User: How does this starting minibinder sit on its target, inosose dehydratase?

Target: MISRRNFIVTTGLAATAVLASPSFALTMNKKEIGLQLYTLRDELPKDVKGTLEKVAKAGYTTVETYGFSIKDQFWGLTPKELKKILDDNGLKAVSGHYNLGSFLYDGNTAELIAAIEVAKVLKNEFLTVPWIDEPFRRSIEDYKKIAARVNEAAEMCKKAGLKLAYHNHDFEFKKYDGVTGYEILLKETDKDLVYFELDLYWVVHSGNDPLKLFKENPGRFKMWHVKDKDKNNNDLNTEVGSGTIDFKPFFSEAKQSGMVHFFVEQENNFASNSFNSIQTSCDFISKNLI

Starting binder: MSELLRRIARFFEELEEAARREQYYVAAFSFESIARFARKALADPGVRERFAEYIRELYERYDRRLREIVKESEEYRRRVLERFRRLYRELVE

Modelled complex:
Amino acid sequence: MISRRNFIVTTGLAATAVLASPSFALTMNKKEIGLQLYTLRDELPKDVKGTLEKVAKAGYTTVETYGFSIKDQFWGLTPKELKKILDDNGLKAVSGHYNLGSFLYDGNTAELIAAIEVAKVLKNEFLTVPWIDEPFRRSIEDYKKIAARVNEAAEMCKKAGLKLAYHNHDFEFKKYDGVTGYEILLKETDKDLVYFELDLYWVVHSGNDPLKLFKENPGRFKMWHVKDKDKNNNDLNTEVGSGTIDFKPFFSEAKQSGMVHFFVEQENNFASNSFNSIQTSCDFISKNLI
Amino acid sequence: MSELLRRIARFFEELEEAARREQYYVAAFSFESIARFARKALADPGVRERFAEYIRELYERYDRRLREIVKESEEYRRRVLERFRRLYRELVE
Repeated sequence: MISRRNFIVTTGLAATAVLASPSFALTMNKKEIGLQLYTLRDELPKDVKGTLEKVAKAGYTTVETYGFSIKDQFWGLTPKELKKILDDNGLKAVSGHYNLGSFLYDGNTAELIAAIEVAKVLKNEFLTVPWIDEPFRRSIEDYKKIAARVNEAAEMCKKAGLKLAYHNHDFEFKKYDGVTGYEILLKETDKDLVYFELDLYWVVHSGNDPLKLFKENPGRFKMWHVKDKDKNNNDLNTEVGSGTIDFKPFFSEAKQSGMVHFFVEQENNFASNSFNSIQTSCDFISKNLI
Repeated sequence: MSELLRRIARFFEELEEAARREQYYVAAFSFESIARFARKALADPGVRERFAEYIRELYERYDRRLREIVKESEEYRRRVLERFRRLYRELVE
């Protein structure tokens, strides 16, 4: 004979189970914070798995890769092996920086084809161009040639289901006859094929304003590098929130930018070690910016 | 001075590592970082002579490694080497 007490307990447990259901947990939105893995280049090649575990534990949900080469792949790991480690830690490689110099300068497709195959294995959304070597950026005409090659690469990426992005440094803001290389890249790349990863530190370091770029080029800056500037040395980084760059106005204009991903990066000047620095930056962003 | 030298030494270690792994854009970024910090160190004439010799030694090592590593087009390799030689002249001369 079942007591009245057993019936009440059963009803109460059903109500508690609804509130703790997997569906309810899946609708809780965790804000995306990304990390450019170059930040951890002192540790990552030594222990990829252990390093990525610490990235996930620090609160990051996405990464941007660096360091793929045909010779070495990802620090001795295949893209498939790296993908498994990322998946096991709940990390998504939404972007990667790929060396495309041989295509950009000489039209050689071998590195670009390899990068596209890697990006597909990792399920990158963006395949990102990180660099132009100095001999190939000495004039406006040089930047026009680069822009044409970037458009060609973007067509190949689109056929593979990928988006091509370009990541700036400070050198694109150097003027040649009153015009910057960055203006040429923005004007002469196809707005429907080529997107931009705006490095906020390098823009500020070059004496330029990200808010002006957003206003003049709405929707073009799909990704950002969130990288802070040391209070005492403009050529040094620091942990996000510990430096001189006020990121709040930039995040307030994320919709005008078209931003869908951003990545913490710190190239140097770690307060104690790189793992502590990415924790500090993640905590600041989570509390103050998103 | 020792802090600048430590940062420059770190960038050279990263340059050699990147070159060994054929991560060419990382190597190029590392070298331009060396140049950026080296210009600041050369403001002191007493330090300049010792620092220029250190840079010369590192440039010669990297130039040698580049000749050994690259199996790309001769035009690409030549342009990369020209870049490093130009930066070397700017730092030393």

Advisor: Every structure and binding verdict here comes from computation, not experiment. The binder's helix 2 lays Y25, A28, F29 and E32 against target W131, while its R36, F37 and K40 meet target D235. Helix 1 forms salt bridges from E14 to target R41 and from R21 to target D72. The loop between them touches target G67 and K71, and helix 4 reaches target D133 and E134.

User: Evaluate R to S at position 7 with V to I at position 26: better binder, worse binder, or equivalent?

Advisor: A better binder, by prediction. Binder S7 largely gives up arginine's contact with target L236, but binder E3 now meets that leucine and hydrogen-bonds to the backbone of target N269. The larger I26 rests against target Y66, which valine only grazed. Either substitution could be responsible. This variant becomes the incumbent, the best design so far and the base for further changes.

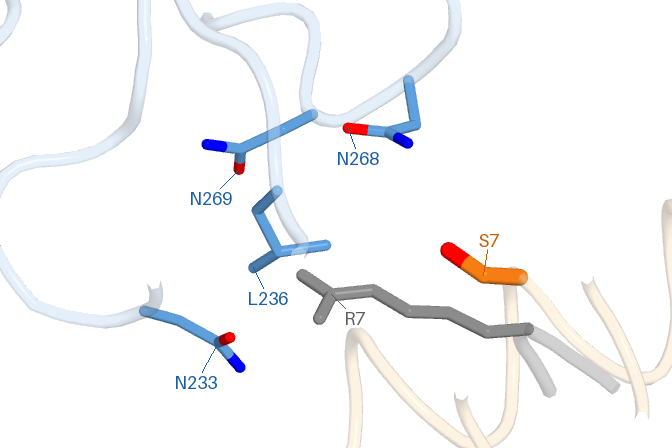
R to S at position 7 near target L236, N268 and N269, with the old side chain gray, the new one orange and target residues blue. Only one of the repeated predictions is pictured each time, with dashes for its possible hydrogen bonds; the text goes by what most predictions agree on, which may be fewer bonds.

User: Do E to F at position 14, Y to N at position 76 and R to F at position 79 bring a gain of affinity?

Advisor: No, predicted affinity falls sharply. In the incumbent, E14 hydrogen-bonds to target Y38 and pairs with target R41, R79 pairs with target D106, and Y76 has no stable partner. Phenylalanine can form neither salt bridge, a plausible cause, but the variant cannot be placed reliably, so its contacts are unknown.

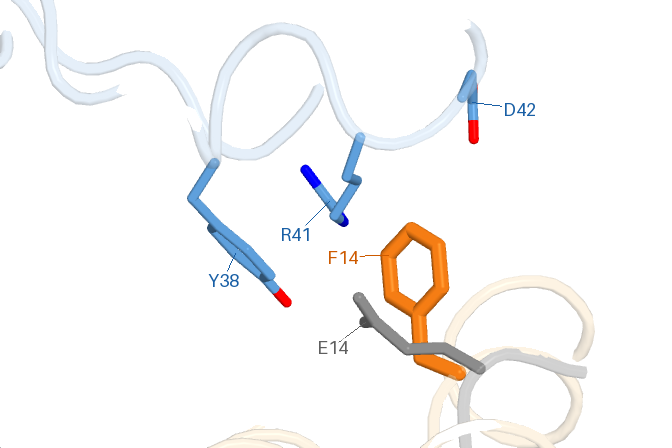
E to F at position 14, overlaid on the incumbent's pose, beside target Y38, R41 and D42.

User: Do E to L at position 3, E to K at position 22 and R to V at position 79 disrupt association with the target?

Advisor: No, modelled association is about the same, so the incumbent stays. Binder L3 keeps the contact with target L236 but loses target N269, K22 lies against target K71 as glutamate did, and V79 drops the salt bridge to target D106. Backbone hydrogen bonds from binder R20 and Y25 also go. These contacts seem dispensable here, unless something offsets their loss.

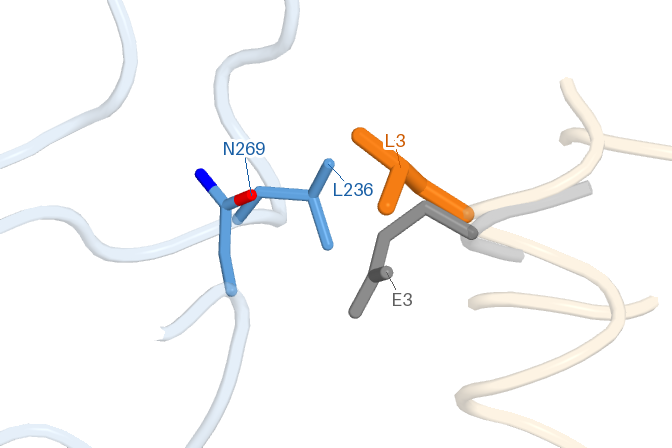
E to L at position 3, with target L236 and N269.

User: Do R to E at position 10, F to R at position 29 and E to A at position 75 compromise recognition?

Advisor: Yes, recognition is predicted to suffer. Binder F29 sits among target Y38, W131, H169 and E267. Arginine keeps the first two and pairs with E267, but loses H169 and approaches the positive target K227, so the pocket may prefer a neutral ring. Binder E10 also forfeits a salt bridge to target D42, while A75 only brushes target D106.

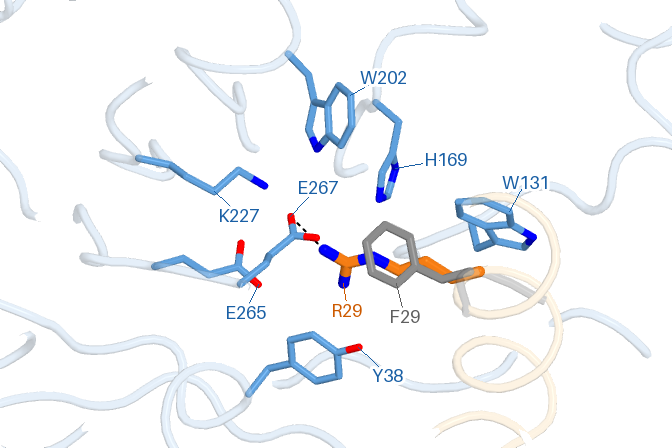
F to R at position 29 among target Y38, W131, H169, K227 and E267.

User: Do E to Q at position 22, Y to E at position 25 and R to G at position 86 weaken binding?

Advisor: Yes, in the prediction they do. Binder Q22 still touches target K71, and G86 removes a positive charge near target R138. Binder E25 keeps tyrosine's contacts with target N99, P130 and W131 but loses the backbone hydrogen bond to N99. A carboxylate probably suits that proline and tryptophan surface less than a ring does.

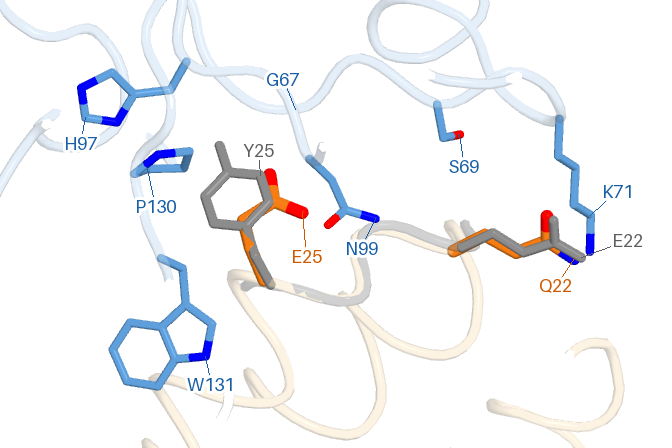
Y to E at position 25 and E to Q at position 22, with target K71, N99, P130 and W131.

User: Evaluate Y to F at position 24, K to R at position 40 and E to L at position 75: better, worse, or equivalent?

Advisor: Better, as computed, and all three pass into the new incumbent. Binder F24 settles against target N99, which tyrosine hardly reached. Binder R40 preserves the salt bridge to target D235, position 75 still has no lasting contact, and R79 gains a salt bridge to target D133. Closer packing may help, but no substitution is tested alone.

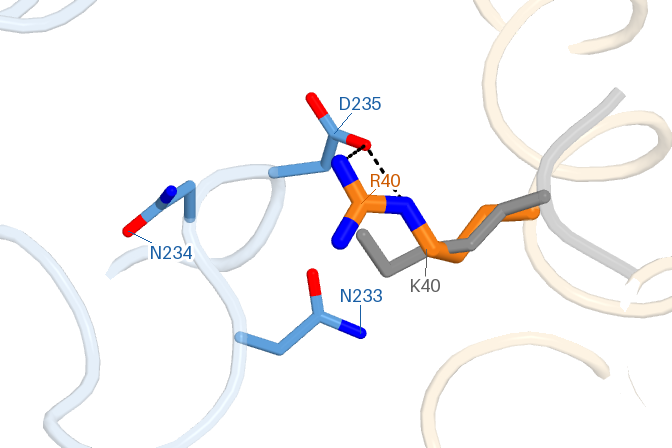
K to R at position 40 beside target N233, N234 and D235.

User: Are D to E at position 63 and R to E at position 67 a gain-of-affinity pair?

Advisor: Yes, predicted affinity improves, making this the incumbent. Both lie on helix 3, with no consistent target contact before or after. Elsewhere, binder R21 gains contact with target S69 and hydrogen bonds to the backbones of target G67 and Q73, while binder Q23 loses its bond to G67. The contacts do not explain how the substitutions bring this about.

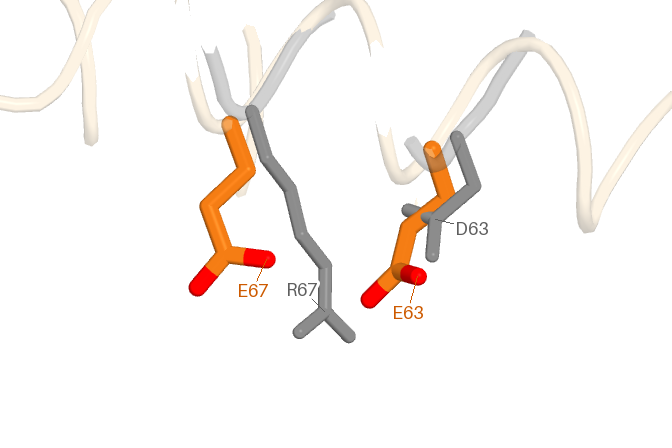
D to E at position 63 and R to E at position 67, with no target residue close enough to draw.

User: Do Y to Q at position 25, A to G at position 28 and E to K at position 32 disrupt association?

Advisor: Yes, association is expected to be poorer. Binder Q25 loses target Y98 and the backbone hydrogen bond to target N99, and G28 scarcely reaches target W131. Binder K32 trades a salt bridge with target R137 for one with D170 and adds contact with target F171. Removing a ring and a methyl group beside W131 may outweigh that, and glycine can also loosen a helix.

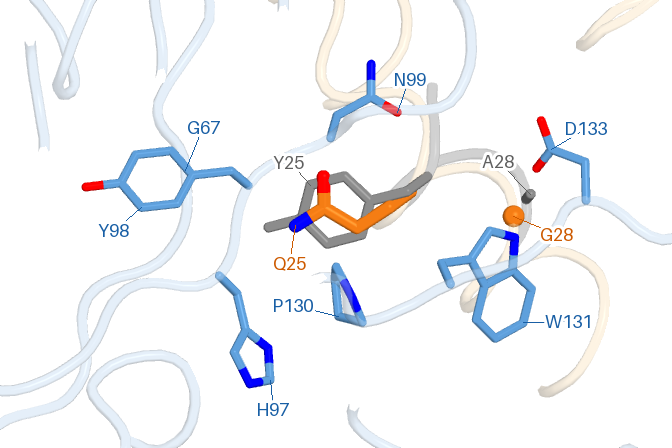
Y to Q at position 25 and A to G at position 28, with target Y98, N99, P130 and W131.

User: Do F to K at position 29 and E to D at position 32 compromise recognition?

Advisor: Yes, modelled recognition is compromised. Binder K29 pairs with target E267 but loses target H169, as arginine did. The shorter D32 still touches target W131 but no longer bridges to target R137. The missing ring, the shorter reach or both could account for the decline.

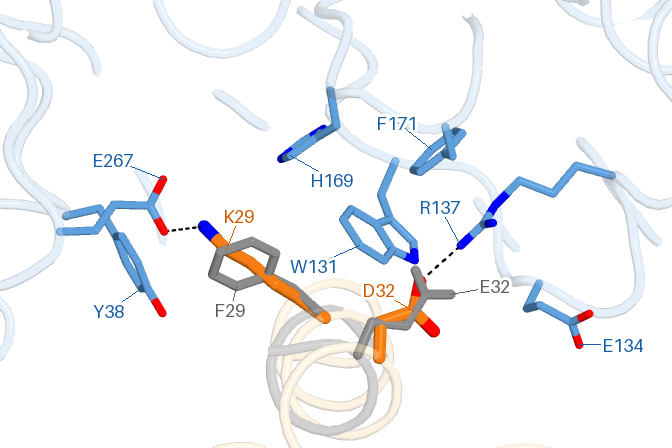
F to K at position 29 and E to D at position 32, with target W131, R137, H169 and E267.

User: Do Q to M at position 23, Y to D at position 25 and F to N at position 37 weaken binding?

Advisor: Yes, predicted binding is weaker. Binder M23 keeps target G67 but loses S69 and the hydrogen bond to the F68 backbone. Binder D25 loses target Y98, P130 and the backbone bond to N99. Binder N37 lets go of target D235 and L236, which phenylalanine covered. Each substitution sheds contacts, so the cost may be shared.

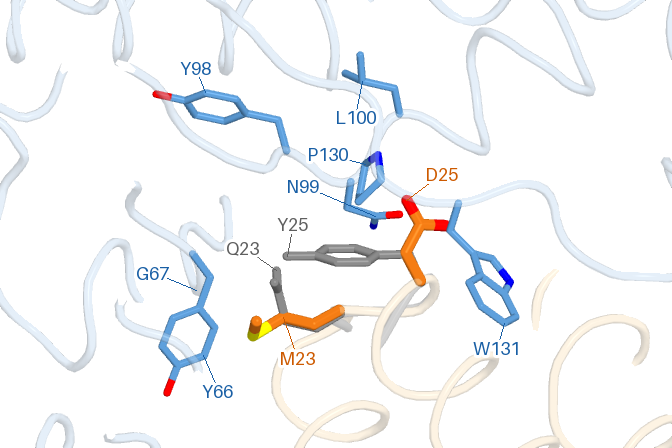
Y to D at position 25 and Q to M at position 23, with target G67, Y98, N99, P130 and W131.

User: Evaluate R to K at position 10 with A to L at position 28: better, worse, or equivalent?

Advisor: Worse, by prediction. Binder K10 retains the salt bridge to target D42 but not arginine's packing there. Binder L28 touches target D133 as well as W131, yet binder R21 loses its hydrogen bonds to target G67 and Q73. Leucine's bulk might shift the binder, though that is only an inference.

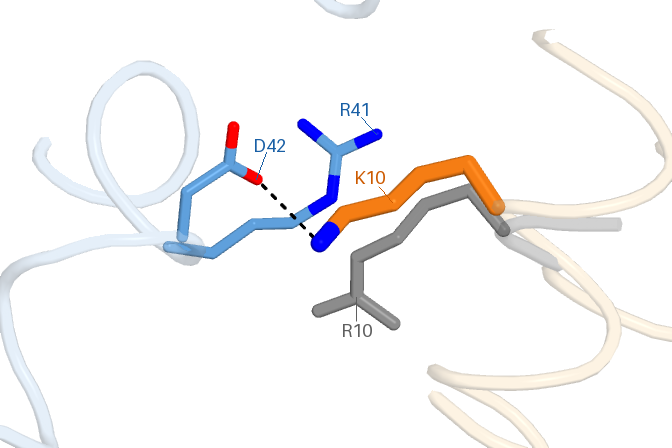
R to K at position 10 beside target R41 and D42.

User: Do R to F at position 20 and E to K at position 22 increase affinity?

Advisor: No, they reduce computed affinity. Binder F20 loses the backbone hydrogen bond to target K71, and K22 still touches K71 but loses the backbone bond to target N99. An earlier variant tolerated both K22 and the loss of the K71 bond, so the cause may be phenylalanine itself or the N99 bond that E22 makes in this incumbent.

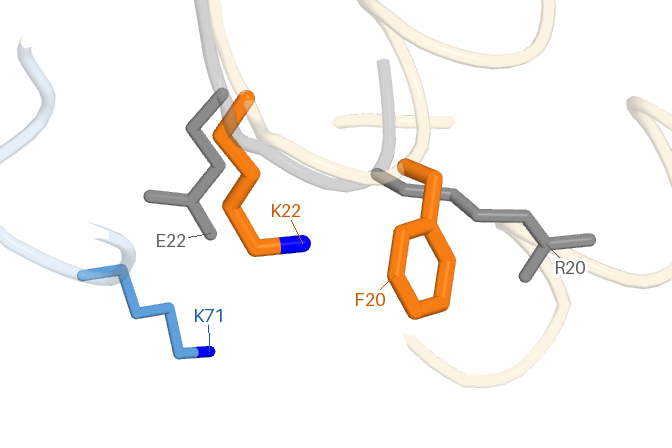
E to K at position 22 and R to F at position 20, with target K71.

User: Do F to I at position 11 and E to R at position 22 disrupt association?

Advisor: Yes, the model has association weakening. Binder I11 gives up faint contacts with target Y38 and R41. Binder R22 loses the backbone bond to target N99 and puts a positive charge beside target K71, where repulsion may contribute. Binder E3 also comes away from target L236 and N269.

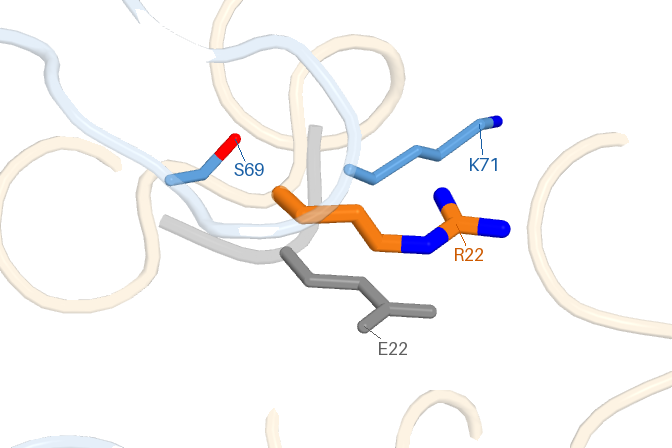
E to R at position 22 near target S69 and K71.

User: Do E to D at position 14 and F to L at position 24 compromise recognition?

Advisor: Yes, predicted recognition is severely compromised. No dependable pose emerges, so only the old contacts offer clues. Aspartate may be too short to reach target Y38 and R41 as binder E14 does, and leucine may unsettle the backbone hydrogen bond between binder F24 and target N99.

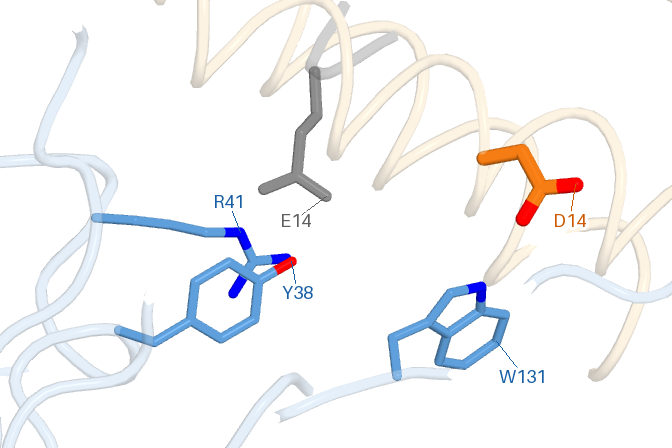
E to D at position 14, overlaid on the incumbent's pose, with target Y38, R41 and W131.

User: Which design comes out best overall?

Advisor: The incumbent carrying S7, F24, I26, R40, E63, E67 and L75, which is predicted to bind far better than the start, with a confidently modelled interface.

Final binder: MSELLRSIARFFEELEEAARREQFYIAAFSFESIARFARRALADPGVRERFAEYIRELYERYERRLEEIVKESELYRRRVLERFRRLYRELVE

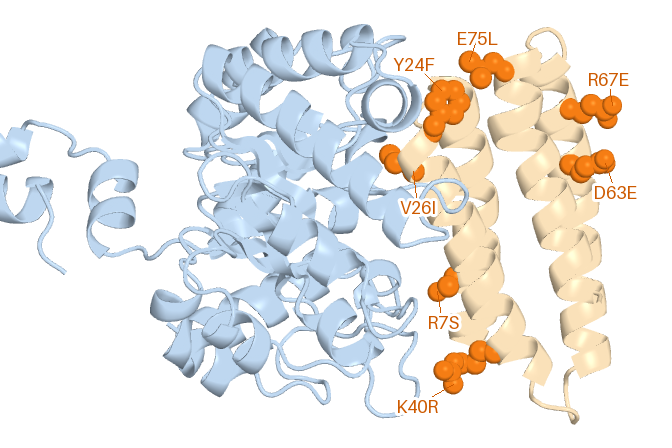
The final complex, with the target pale blue, the binder pale orange and side chains that differ from the start as orange spheres.

User: What does this target want from a binder?

Advisor: Substitutions come in groups here, so each preference is inferred. The predictions favor an aromatic face on binder helix 2: F24 by target N99, Y25 on target P130 and W131, F29 among target Y38, W131 and H169, and F37 on target L236. They also favor I26 against target Y66 and a small A28 against W131.

Around that face, they favor long, complementary charged side chains: binder R10, E14, R21, E32, R36 and R40 opposite target D42, R41, D72, R137, D170 and D235, respectively. Glutamates at binder positions 63 and 67 help as a pair without touching the target.

On the binder, the predictions argue against trading the rings at 25 and 29 for polar or charged groups, shortening E32 and, less consistently, placing a positive charge at 22. Above all, they favor keeping E14, since both variants that replace it fare far worse.